Student: What surface does this minibinder cover on its target, a helix-turn-helix DNA binding domain protein?

Target: MSTYHYLECSCHNPPLTSDEEVEQHRGTETLEKVRELVRRRDVILPLVRAELVDYPDDRYLRNALTFLNDHEHCVIGLVTEYGERESIR

Starting binder: MEQREREEALRRELRKMNVDELMRVIRELFPDMRDIARILVNKFKTEEKRKRFLIRLIIGLERLAND

Predicted structure:
């Protein structure tokens, strides 16, 4: 059984969740790459925003980058489809 | 001043490396970034763009680590 994960922005009340999932796994390593993307977004976003020619077949990466780009100065977390929450930064 | 000199020296050394060597630097210095860096670098289509991305990533991560 797999669990959908979404990003959420705490600049809203209630928090705003991404419209589409950013990961569908239970493995710690899989989720850790999403966590690192969020943690390092200040370095990553300027680099990918300017350099990407097209978004690839990786829909989850596209969903995550789109949400992070729209919420660049917000506190970001992970939330499962069951409402389990984790604040990242 | 020392930080800027360190960054300039690092950037000069990184420019001598190919993509595989730059990925090894990330694996050794920022292991938690290895998987996401691999995914992101593969989205760039040319060797030159891949190198530019990785060099900027390493410099940015080094700068953050010194904060």
């Amino acid at each position: 059984m797999s669990t959908y994960h979404y990003l959420e922005c705490s600049c809203h009340n209630p928090p705003l969740t991404s419209d589409e999932e950013v990961e569908q796994h239970r493995g710690t390593e899989t989720l850790e790459k999403v966590r690192e993307l969020v943690r390092r977004r200040d370095v990553i976003l300027p680099l990918v925003r300017a350099e990407l020619v097209d978004y690839p077949d990786d829909r989850y990466l596209r969903n995550a980058l789109t949400f992070l780009n729209d919420h660049e100065h917000c506190v970001i977390g992970l939330v499962t489809e069951y409402g389990e929450r984790e604040s990242i930064r | 001043m020392e930080q800027r000199e360190r960054e300039e020296a690092l950037r000069r050394e990184l420019r001598k490396m190919n993509v595989d060597e730059l990925m090894r630097v990330i694996r050794e210095l920022f292991p938690d970034m290895r998987d996401i860096a691999r995914i992101l670098v593969n989205k760039f289509k040319t060797e030159e763009k891949r190198k530019r991305f990785l060099i900027r990533l390493i410099i940015g991560l080094e700068r953050l680590a010194n904060d």

Tutor: Binder helices 3 and 4 and the loop between them cover a mostly helical surface, where the target's hydrophobic L37, I44, L47 and V48 lie among its charged K33, E36, R40 and E51, beside a loop carrying P56. Everything here is computational: structures and outcomes come from prediction, not from an assay.

Student: In binder helix 3, D32 forms a salt bridge with target R40 but lies against E36, and I39 touches target L61. Would D32G/I39Q hurt binding?

Tutor: No, it's predicted to help, and it becomes the current lead. G32 only grazes target E36, while Q39 meets target P56 and hydrogen bonds to the D58 backbone. Binder D35 gains a salt bridge with target K33. Less repulsion from E36 may contribute, but neither substitution is tested alone.

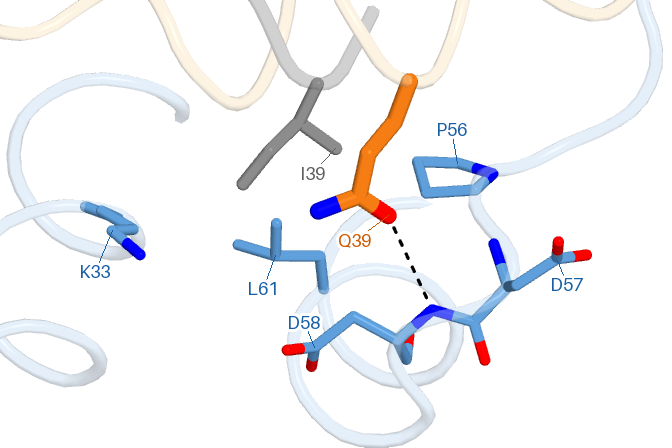
I39Q, with the old side chain gray, the new one orange, and target K33, P56, D58 and L61 blue. Dashes in these pictures mark polar contacts in a single prediction; the text counts only contacts that most of the models share.

Student: The binder's loop residue F44 touches target E51 and V53, and its helix 4 residue L61 touches target R40 and V43. I only have budget for improvements. Does F44Y/L61M qualify?

Tutor: It doesn't; predicted binding falls sharply. Y44 keeps only target E51, and M61 only target R40. Losing both valine contacts may explain it, though either substitution could be responsible.

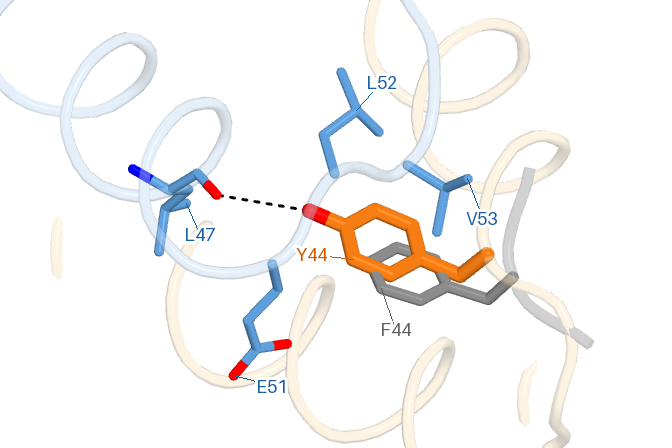
F44Y beside target E51, L52 and V53.

Student: Binder E2, in a loop, has no steady target contact, and F44 still rests on target E51 and V53. What is the expected effect of E2S/F44L?

Tutor: It's expected to enhance binding, and both substitutions carry forward. S2 makes no lasting contact, while L44 lies against target E51 and L52. Leucine may fit this spot better, although the pair doesn't isolate it.

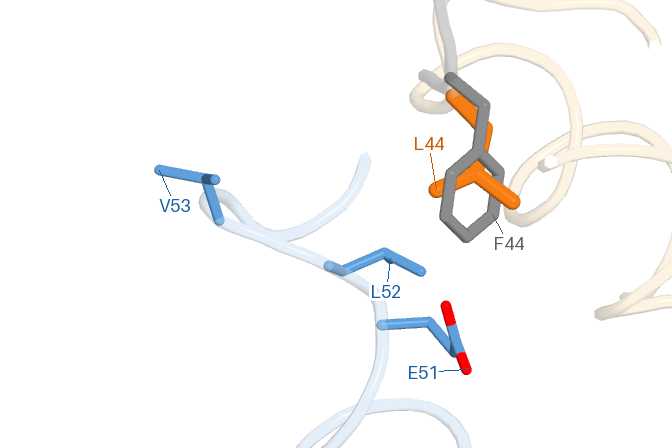
F44L beside target E51, L52 and V53.

Student: Binder L44 touches target E51 and L52, and F53, in binder helix 4, touches both plus L47. Up, down or flat for L44Y/F53M?

Tutor: Far down, by prediction. The binder has no reliable placement, so there are no contacts to explain the drop.

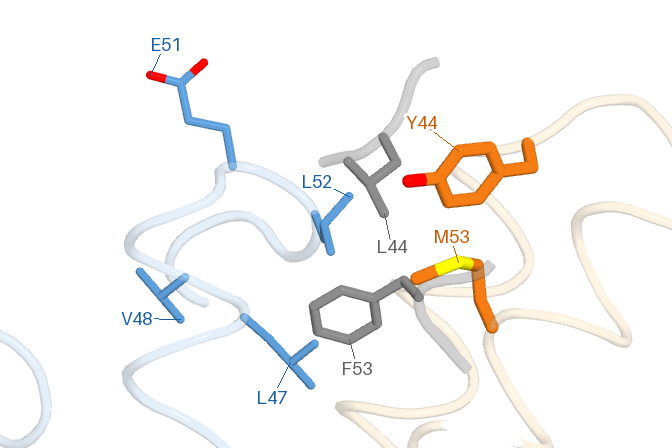
L44Y/F53M with target L47, V48, E51 and L52.

Student: Binder Q39 now touches target P56, D58 and L61. K43, also in helix 3, lies along target L52, D54, Y55 and P56 and forms a salt bridge with D57. Would Q39E/K43A hurt?

Tutor: Yes, it's predicted to hurt. E39 puts a negative charge near target D58, while A43 loses the salt bridge and hardly reaches the loop. Both changes plausibly suit this acidic stretch poorly.

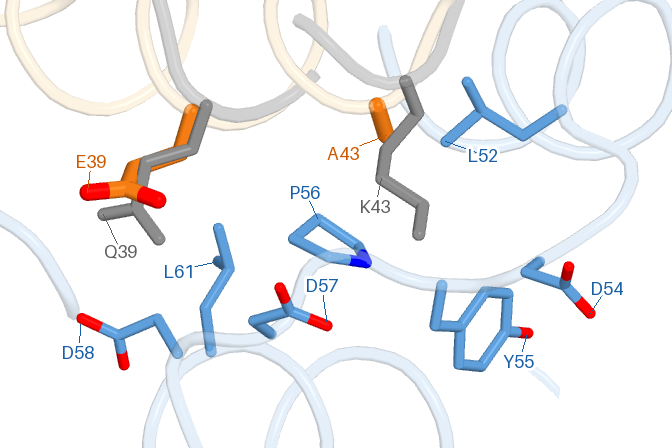
Q39E/K43A near target D54, P56, D57 and D58.

Student: Does L44K, replacing the leucine against target E51 and L52, earn a place in my budget?

Tutor: It doesn't; computed binding drops steeply. K44 touches target V53 and gains both a salt bridge and a backbone hydrogen bond with E51. Those bonds probably cannot repay the cost of drawing a charge out of water into a partly hydrophobic site.

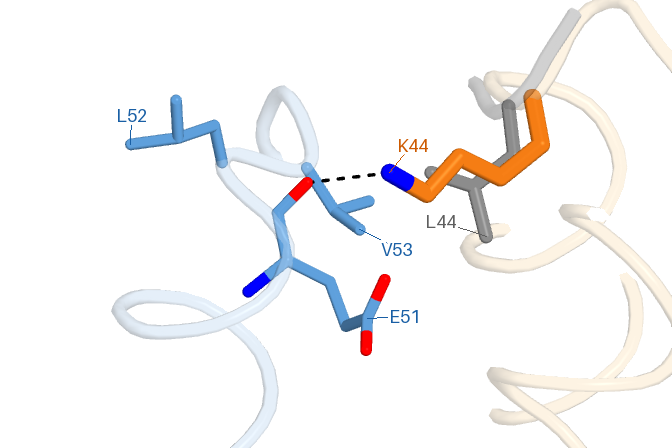
L44K beside target E51, L52 and V53.

Student: What should I expect from Q39A, which shortens the side chain touching target P56, D58 and L61?

Tutor: No real effect is expected, so the current lead keeps Q39. A39 just brushes target P56 and L61, suggesting that glutamine's contacts add little.

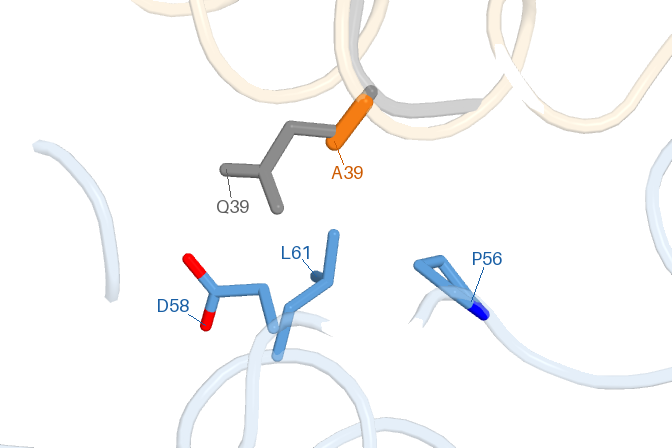
Q39A near target P56, D58 and L61.

Student: M33, in binder helix 3, rests on target R40 and I44, and R52, in helix 4, pairs with target E51. Which way does M33Y/R52K move binding?

Tutor: Down, in the prediction. Y33 adds hydrogen bonds to target E36, and K52 keeps the salt bridge. However, binder K43 and F53 lose target L52, and binder L44 loses target E51. That looser packing may outweigh the new bonds, with neither substitution singled out.

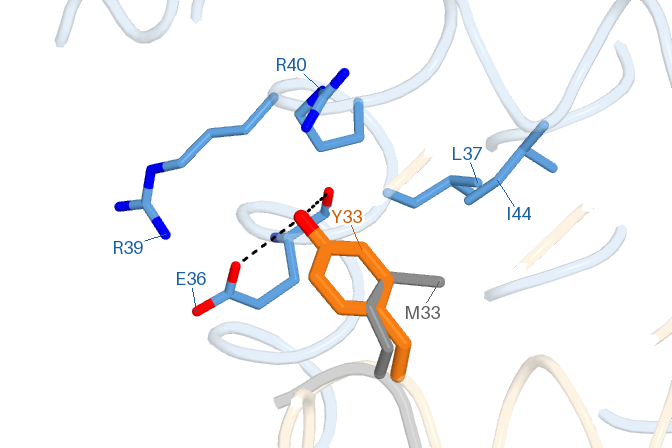
M33Y among target E36, R40 and I44.

Student: Binder K43 lies along the target loop and pairs with its D57. Would K43H weaken binding?

Tutor: Yes, it's predicted to. H43 touches target L52 and P56 and hydrogen bonds to the D54 backbone, but the salt bridge is gone. Mostly neutral histidine seems a poor substitute for lysine beside these aspartates.

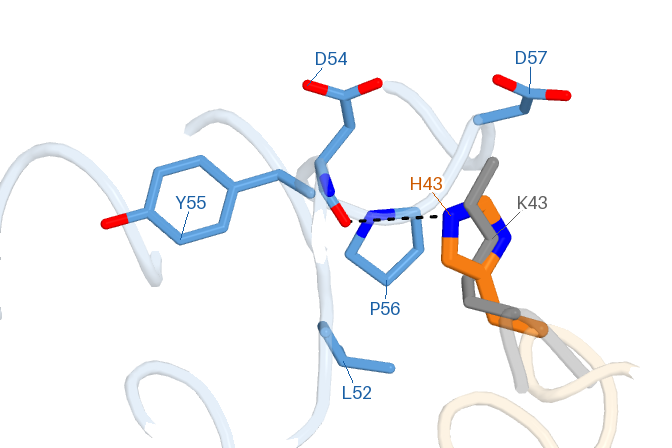
K43H beside target L52, D54, P56 and D57.

Student: Binder Q39 contacts target P56, D58 and L61, while the binder's own L61 contacts target R40 and V43. Does Q39N/L61W qualify as an improvement?

Tutor: It doesn't; modelled binding goes down. N39 retains only target L61, while W61 adds target I44. Since alanine is tolerated at binder position 39, the bulky tryptophan is a reasonable suspect, but asparagine could carry its own cost.

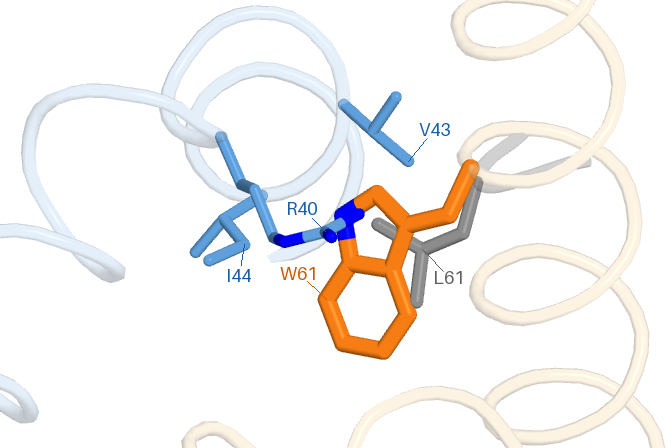
Binder L61W against target R40, V43 and I44.

Student: Binder L44 and F53 share target E51 and L52, with F53 also reaching L47. What is the short answer for L44F/F53A?

Tutor: It's expected to diminish binding greatly, and no dependable arrangement emerges. Earlier designs dock with F44, so removing the ring at position 53 is the likelier main cause.

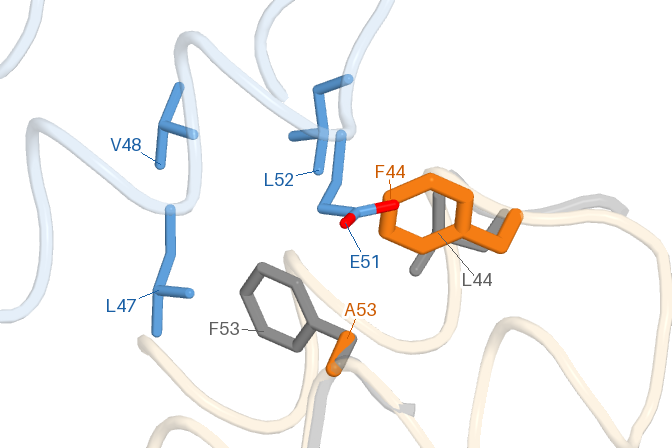
L44F/F53A laid onto the current lead's pose, with target L47, V48, E51 and L52.

Student: L40, in binder helix 3, sits on target V48 and P56, and binder F53 on target L47, E51 and L52. Up, down or flat for L40N/F53H?

Tutor: Sharply down, and the prediction cannot place the binder with confidence. Making both side chains more polar probably undermines the hydrophobic centre of the interface, though their shares are unknown.

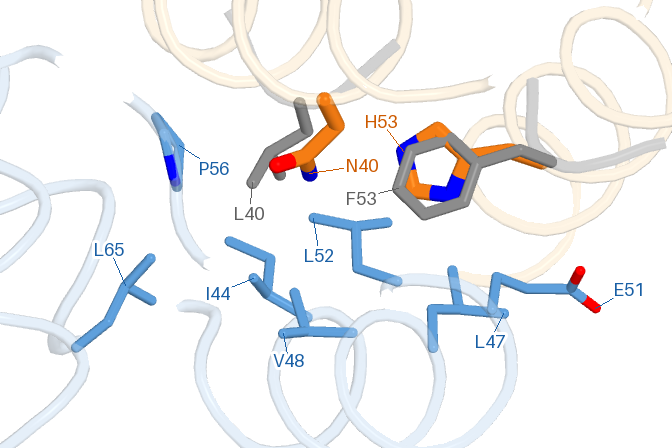
L40N/F53H overlaid on the current lead's pose, with target L47, V48, L52 and P56.

Student: E28, in binder helix 2, makes no stable target contact, whereas K43 has its salt bridge to target D57. Would E28R/K43H hurt?

Tutor: Yes, weaker binding is predicted. R28 makes no stable contact either. H43 preserves the loop packing and bonds to the target D54 backbone, yet lacks the salt bridge, again suggesting that the charge matters.

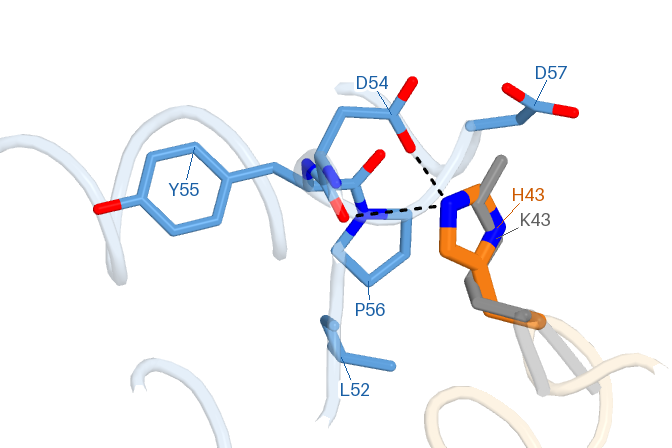
K43H with target D54, Y55, P56 and D57.

Student: Is L44A, trimming the side chain against target E51 and L52, worth my budget?

Tutor: It isn't; predicted binding is far weaker, with no settled binding position. Alanine is presumably too small to supply the packing this site needs.

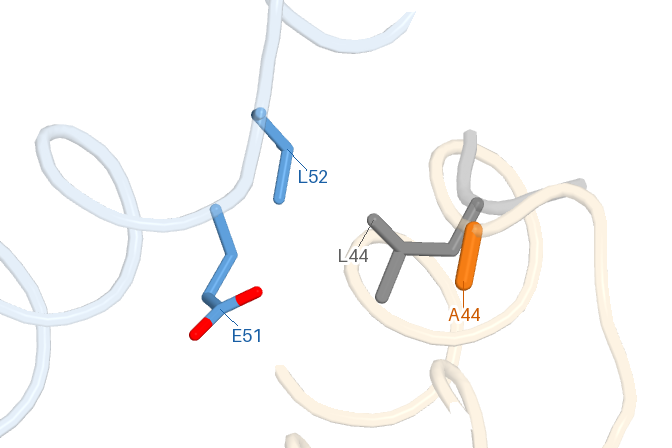
L44A superimposed on the current lead's pose, beside target E51 and L52.

Student: What is the expected effect of L44I, reshaping that same side chain against target E51 and L52?

Tutor: It's expected to enhance binding, and it becomes the current lead. Binder I44 contacts target V53 instead, and binder L40 and F53 now reach V53 too. Branching nearer the backbone may let these hydrophobic residues cluster more snugly.

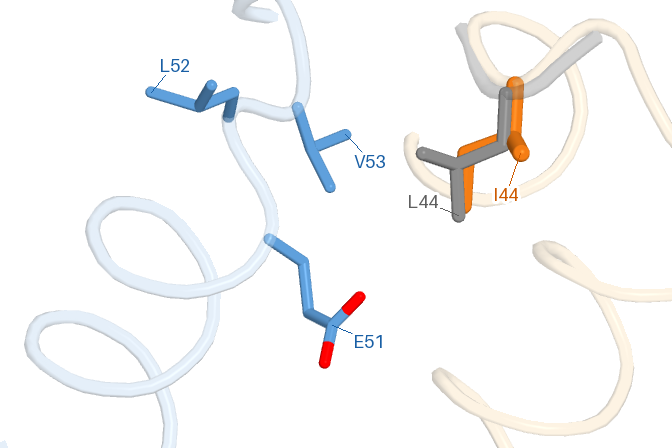
L44I beside target E51, L52 and V53.

Student: Binder F53 now touches target L47, E51 and V53. Does F53W send binding up, down or nowhere?

Tutor: Down, as modelled. W53 keeps those partners and hydrogen bonds to the target L47 backbone, but binder R52 and R56 lose their packing against target E51. The larger ring may push its neighbours aside.

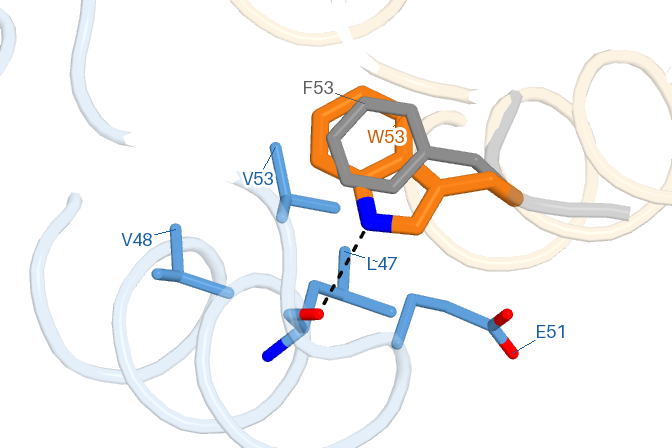
F53W among target L47, V48, E51 and V53.

Student: In binder helix 3, D35 forms a salt bridge with target K33, and K43 with target D57. Would D35N/K43E hurt?

Tutor: Yes, it's predicted to hurt. N35 still touches target K33, without the charge pairing. E43 hydrogen bonds to the target backbone at D57 and D58 but sits near D57's negative charge. The lost salt bridges and added repulsion are plausible causes.

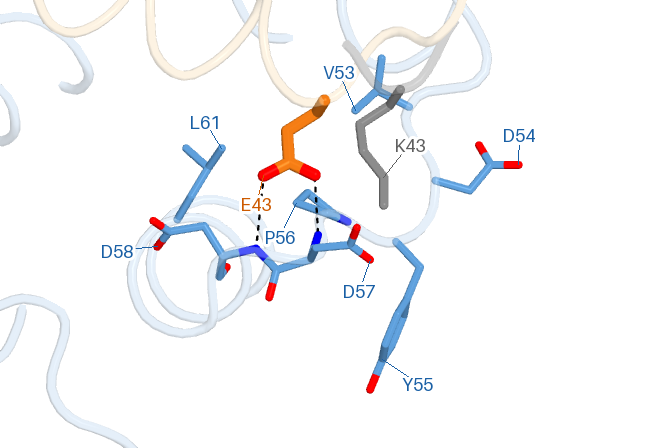
K43E near target P56, D57, D58 and L61.

Student: Which design ranks best overall?

Tutor: The one carrying E2S/D32G/I39Q/F44I relative to the start. It is predicted to bind far better than the starting binder, with a confidently modelled interface.

Final binder: MSQREREEALRRELRKMNVDELMRVIRELFPGMRDIARQLVNKIKTEEKRKRFLIRLIIGLERLAND

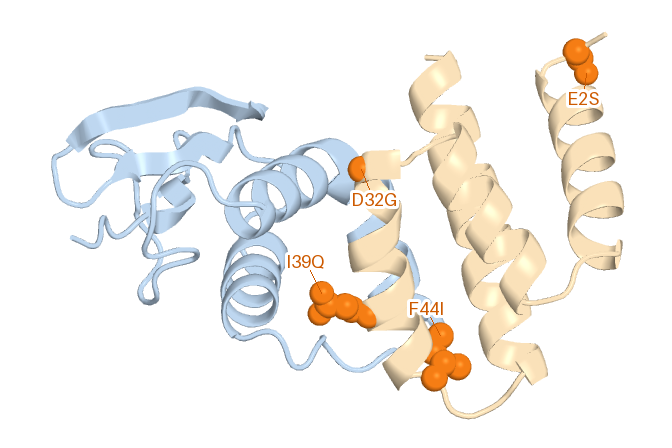
The final complex, with the target pale blue, the binder pale orange, and side chains that differ from the start as orange spheres.

Student: What does this target want from a binder?

Tutor: The predictions favor a hydrophobic centre, with binder L40, I44 and F53 gathered around target V53 and reaching L47 and V48. Binder position 44 does best with a medium, branched hydrophobic side chain, isoleucine ahead of leucine, while alanine and lysine are very costly. At position 53 they favor phenylalanine, although only tryptophan is compared with it in isolation. Binder M33 and L61 extend the packing toward target R40, and the paired substitutions that alter them fare worse.

Around that centre, they favor complementary charges: binder K43 with target D57, binder D35 with target K33, and binder R52 and R56 with target E51. The evidence is strongest for K43, whereas position 39 accepts glutamine or alanine. They argue against placing acids beside the target's acidic residues, and against trading hydrophobic fit for extra hydrogen bonds.